# Editing a minibinder against a molybdopterin synthase subunit

The target is the molybdopterin synthase sulfur carrier subunit from a Verrucomicrobiales bacterium.

Target sequence: MNNIIKQRKRKFPSVNIKIYYRGQLADLINSTTEEITIDSPISLIDLLNNLAKKKDATVNDFIFDENNNLRKSLLIAVDNNQVIDLSAMTIDRDCEITLFPPIAGG

Starting binder sequence: GISFRALQALLSIVEILQYFLEKDMNVSAEYTVNNESELFKNSSEDAKKLFSEISEKFLAYSKGKISKEEFKEALEKSKKKIKEGMKEIILNQ

Structure prediction before any mutation:
């Protein structure tokens, strides 16, 4: 009851996301996991953009092509479910995201 | 023959599929095979054949035609073949 009254402004509760980096991404980032918190819903693409911008250019190249499009061969899971339509996916609750990078370009 | 770059792609795919099995992930085999096949569209016929062998096992597993254990074994066999191909290229450098 008290929390409902205090949230009259329709505040989005904080959401905790755990990122699992597989393959070469784990080595490049020097970690297999990362935790982030969001205060508003975010598209999966925007989340990935934010992650890539905080890393170096080599990490960015594993996620996005030279035209800043998500690489077609990038496999992504949210919890235990593969994401089929990456452009339509929105993150708005606690979840685990696993990134399987494509082969680095030559 | 199969280039080192194509072998690296095949190894990555095998390791991803092993992870899917280990975590019992809910995946679409058809979607995954279609997307990953693009990595090999300009590859040698030998590379495409090995990808097809892996893909056919994955599709068979997803349809219940082979067991999880049979698919695990097929992935390990493919992984060994890939790693031997990589070794041969390195030794001939």

Every structure and binding outcome here comes from computation rather than experiment.

## The helices and their connecting loop

Problem: Is the E36L variant predicted to bind worse than the template, our best design so far?

Solution: No, it is about equivalent, so the starting design remains the template. In binder helix 2, Glu36 lies against the target's Ser73 and Leu75. Leucine gives up these contacts and only grazes target Ile103, at no apparent cost.

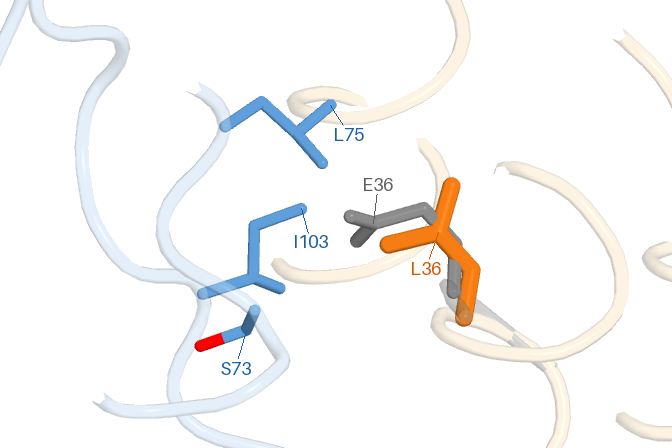
E36L near target Ser73, Leu75 and Ile103, with the old side chain gray, the new orange and target residues blue. Only one of the repeated predictions is pictured each time, with dashes for its possible hydrogen bonds; some don't hold up in repeat predictions, and the text doesn't count them.

Problem: Suppose we can only afford variants that improve predicted binding. Does R5F qualify?

Solution: It doesn't; computed binding is flat. Arg5, in binder helix 1, only brushes the target's terminal Gly105 and Gly106, and phenylalanine finds no lasting partner.

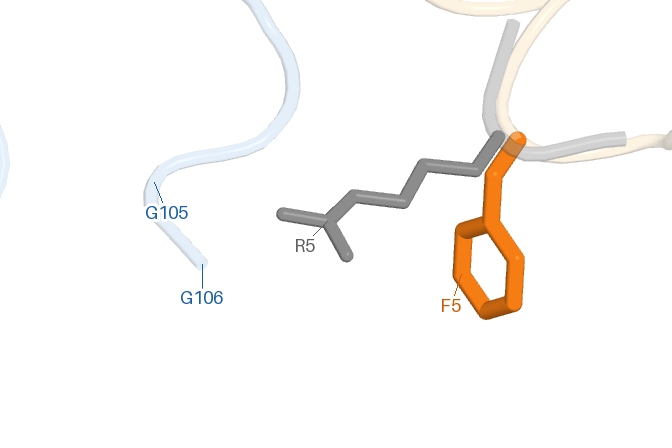
R5F beside target Gly105 and Gly106.

Problem: Is N26E a gain-of-affinity edit?

Solution: No, predicted affinity is essentially unchanged. This binder loop position keeps its backbone hydrogen bonds to target Asn80 and Gln82. Glutamate loses the hydrogen bond to target Asn81 but still rests against it, which may suffice. Binder Ile16 also leaves target Leu75.

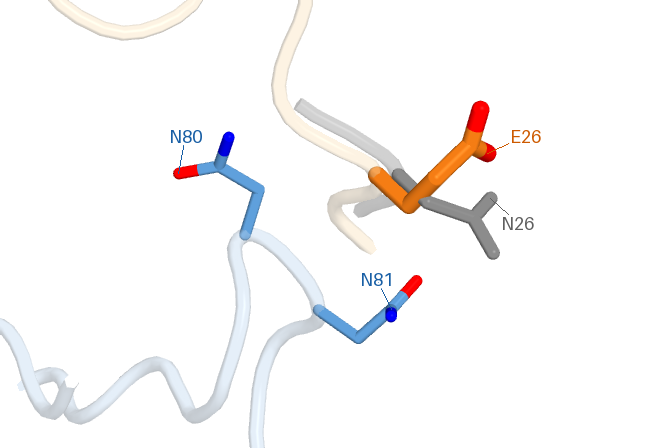
N26E with target Asn80 and Asn81.

Problem: Could you tell me whether I16M with E36L is likely to hurt the interaction?

Solution: Yes, it is predicted to hurt badly. In the template, helix 1's Ile16 meets target Leu75 and Phe100, while Glu36 meets target Ser73 and Leu75. The variant cannot be placed reliably. Since E36L alone is tolerated, suspicion falls on the longer, flexible methionine or on the combination.

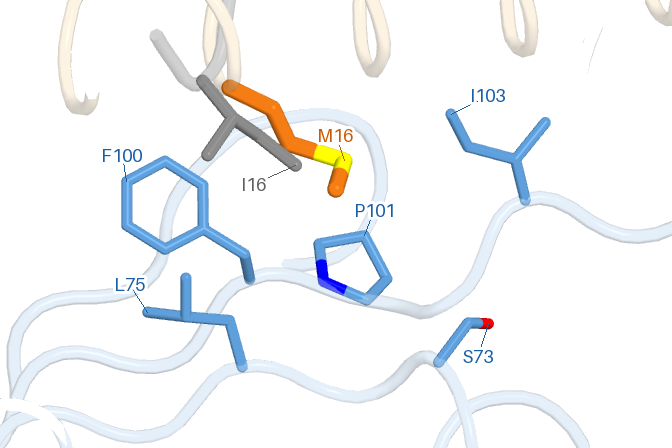
I16M with target Ser73, Leu75, Phe100, Pro101 and Ile103.

Problem: Does D24S strengthen binding?

Solution: No, modelled binding stays about the same. The binder loop's Asp24 hardly reaches target Asn80, and serine makes no consistent contact, so the charge seems dispensable.

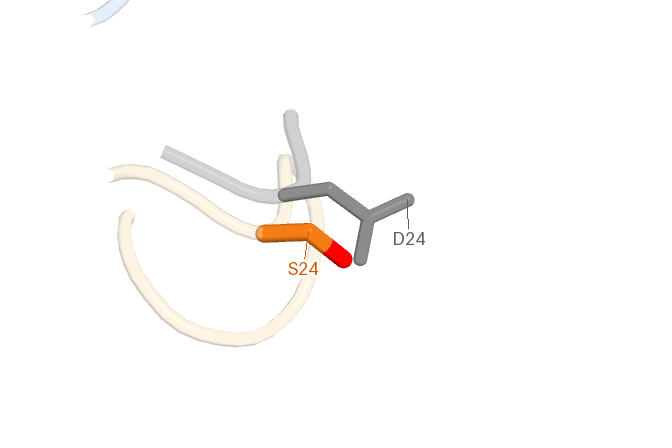
D24S, with no target residue close enough to draw.

Problem: Does R5K reduce the binder's affinity?

Solution: No, predicted affinity seems steady, and the template stands. Lysine keeps the positive charge and skims target Ala104 as well as Gly105 and Gly106. Binder Leu39 also picks up target Ala104, without evident benefit.

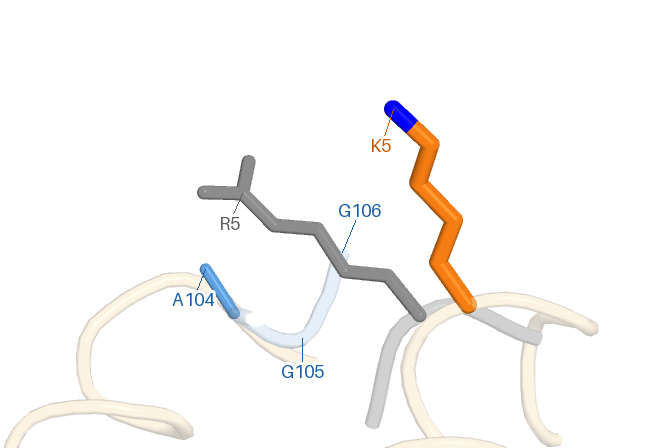
R5K beside target Ala104, Gly105 and Gly106.

Problem: Is the A6D variant worse at binding than the template?

Solution: No, it is predicted to be better, and it becomes the template. Neither alanine nor aspartate at this helix 1 position holds a contact with the target, so the contacts leave the gain unexplained.

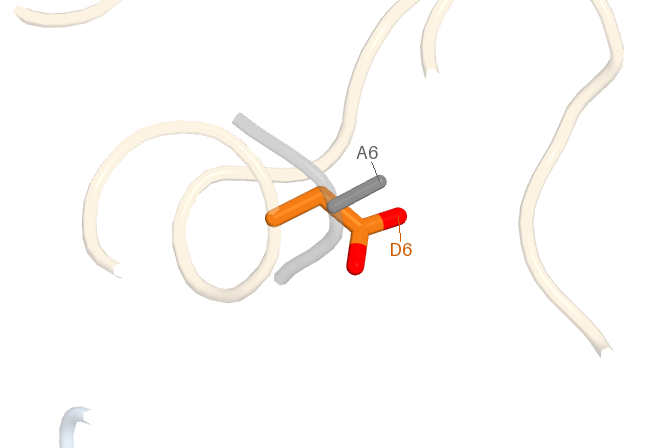
A6D, with no target residue near enough to show.

Problem: Our budget covers only improvements. Does K23D with E36L qualify?

Solution: It qualifies; predicted binding goes up, and both edits join the template. At the end of binder helix 1, Asp23 only grazes target Asn80, as lysine does. The template's Glu36 now rests on target Ser73 alone, whereas Leu36 also reaches target Leu75, a natural hydrophobic partner. Binder Tyr31 and Glu38 gain packing against target Gln82 and Lys72 respectively, while binder Thr32 leaves Leu75. This trial alone cannot divide the credit.

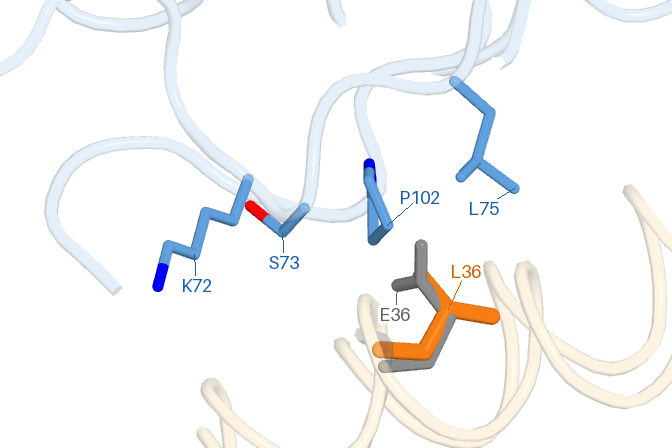
E36L among target Lys72, Ser73, Leu75 and Pro102.

## Around the target's Asn81, Phe100 and Lys72

Problem: Is N26T a gain-of-affinity edit?

Solution: No, it sharply reduces predicted affinity. The binder loop's backbone bonds survive, but threonine loses both the hydrogen bond and the packing with target Asn81. The tolerated glutamate keeps that packing, suggesting that short, branched threonine fits poorly. Binder Tyr19 also loses its hydrogen bond to target Arg22, and the recent packing gains of binder Tyr31 and Glu38 vanish.

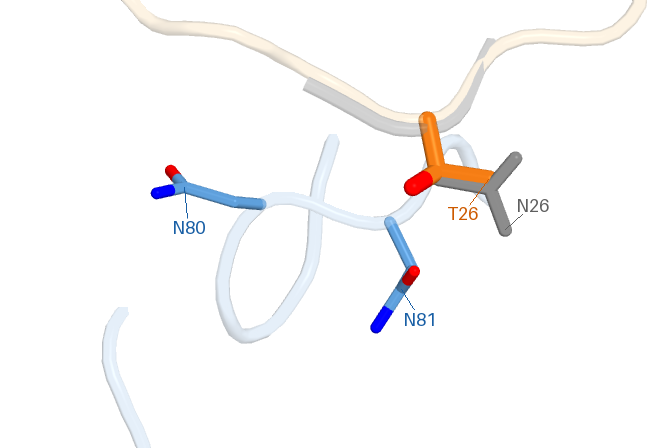
N26T with target Asn80 and Asn81.

Problem: Would you expect Y19L with F20R to hurt the interaction?

Solution: Yes, the predicted damage is severe. Both helix 1 rings lie against target Phe100, and Tyr19 also leans on and hydrogen-bonds to target Arg22. No trustworthy arrangement emerges for the variant. Removing the rings and bringing charge to a hydrophobic patch are plausible causes, but neither edit is tested alone.

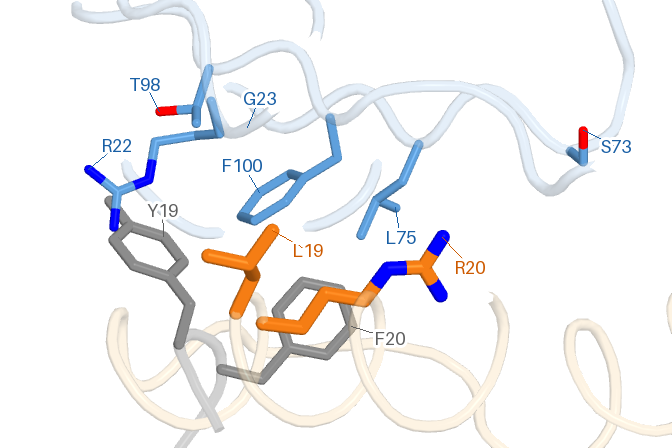
Y19L and F20R with target Arg22, Gly23, Ser73, Leu75, Thr98 and Phe100.

Problem: Does E38V strengthen binding?

Solution: Yes, modelled binding strengthens, and the template takes the edit. Glu38 in binder helix 2 forms a salt bridge with target Lys72 in the starting design, but by now merely rests against it. Valine keeps that contact and may better suit the lysine's hydrocarbon stem.

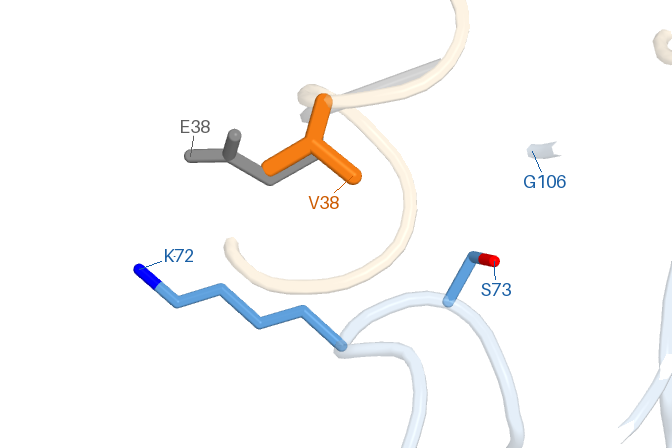
E38V with target Lys72, Ser73 and Gly106.

Problem: Does I16V reduce the binder's affinity?

Solution: Yes, computed affinity falls steeply. Binder Ile16 spans target Phe100 and Pro102; valine, a carbon smaller, reaches only Phe100. Binder Arg5 loses target Ile103, and binder Leu39 loses target Pro102 and Gly106. An underfilled site probably loosens the hold on the target's tail.

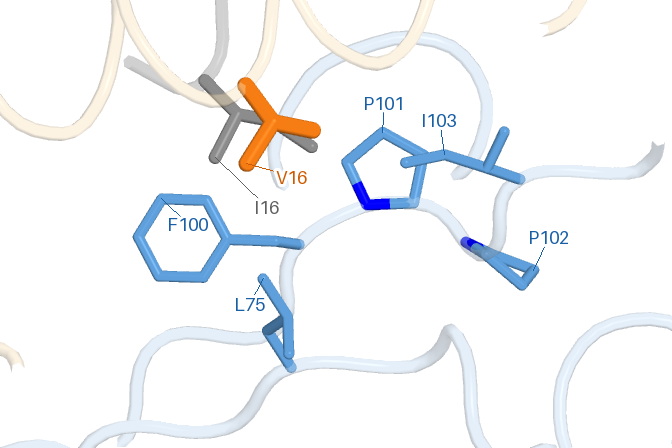
I16V with target Leu75, Phe100, Pro101, Pro102 and Ile103.

Problem: Is the variant with M25I and V27A worse at binding than the template?

Solution: Yes, it is predicted to be far worse. In the binder loop, Ile25 keeps methionine's contacts with target Asn80 and Phe100 and adds Ala77, but Ala27 scarcely reaches target Gln82, where valine sits snugly. The binder shifts, and its Ser12 loses a hydrogen bond to target Pro102. Either edit, or both, could be responsible.

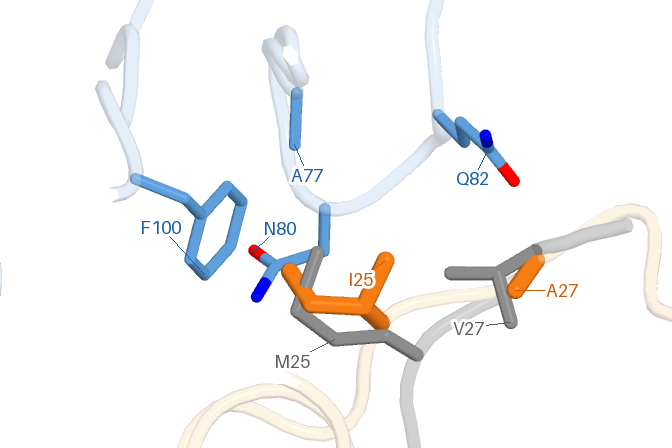
M25I and V27A with target Ala77, Asn80, Gln82 and Phe100.

## Along helix 1

Problem: If we pay only for better binding, does R5L qualify?

Solution: It doesn't; predicted binding drops greatly. Binder Arg5 now lies against target Ile103, whereas leucine only brushes target Gly105 and Gly106. The binder moves, its Ala9 leaving target Ile103 and its Ser12 trading target Pro102 for Ile103. Phenylalanine and lysine are tolerated in the starting design, where Arg5 has little contact, so this position's importance probably depends on the template.

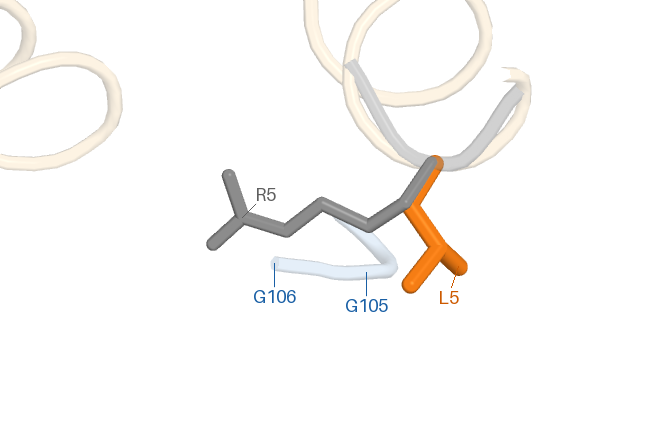
R5L near target Gly105 and Gly106, with the old binder laid onto the new pose.

Problem: Do S12A and K87L together bring a gain of affinity?

Solution: No, expected affinity is about unchanged. Binder Ala12 still touches target Pro102 but lacks the hydroxyl that bonds to its backbone. Position 87, in binder helix 4, has no stable target contact before or after. The hydrogen bond looks dispensable, unless K87L compensates indirectly.

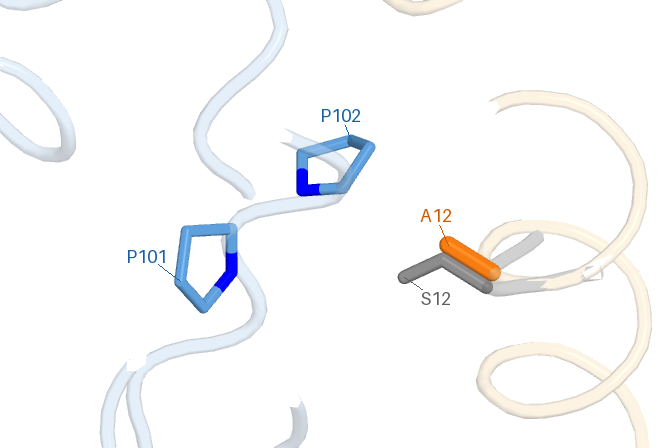
S12A beside target Pro101 and Pro102.

Problem: Could you say whether D23K is likely to hurt the interaction?

Solution: No, the modelled interaction stays about the same, and the template keeps Asp23. Its backbone hydrogen bond with target Asn80 fades to a glancing contact with lysine. Binder Tyr19 loses its hydrogen bond to target Arg22, and binder Phe20 leaves target Leu75. That this reversal costs so little suggests E36L supplies the earlier joint gain, despite being neutral in the starting design.

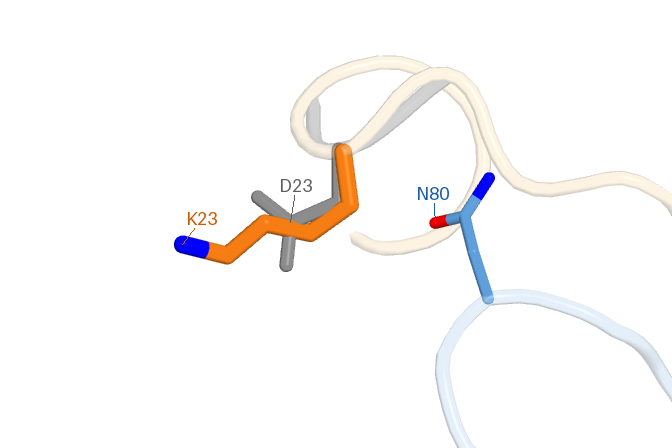
D23K beside target Asn80.

## The whole interface

The best design carries A6D, K23D, E36L and E38V. It is predicted to bind far better than the start, with a confidently modelled interface.

Final binder sequence: GISFRDLQALLSIVEILQYFLEDDMNVSAEYTVNNLSVLFKNSSEDAKKLFSEISEKFLAYSKGKISKEEFKEALEKSKKKIKEGMKEIILNQ

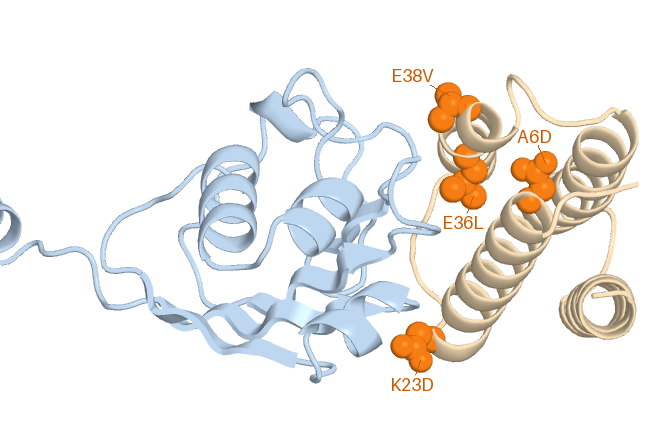
The final complex, with the target pale blue, the binder pale orange and side chains that differ from the start as orange spheres.

What does this target want? The predictions favor a hydrophobic face on helix 1, with Ile16 and aromatic Tyr19 and Phe20 covering the target's Leu75, Phe100 and Pro102. They favor keeping the binder's Arg5 where it meets target Ile103, and aspartate at position 6 for reasons the contacts do not reveal.

In the binder loop, they favor backbone pairing with target Asn80 and Gln82, a side chain at 26 that reaches target Asn81, and Met25 and Val27 on either side. In helix 2, Tyr31, Thr32 and Asn35 supply hydrogen bonds and Leu39 touches the target's tail, though no trial edits them. Nonpolar Leu36 and Val38 are preferred to glutamates beside target Leu75 and Lys72.

The predictions argue against shrinking binder Ile16, placing threonine at 26 or leucine at 5, and the pairs I16M with E36L, Y19L with F20R, and M25I with V27A. Losing an individual hydrogen bond is often tolerated; disturbing the fit around target Phe100 and Pro102 appears much more costly.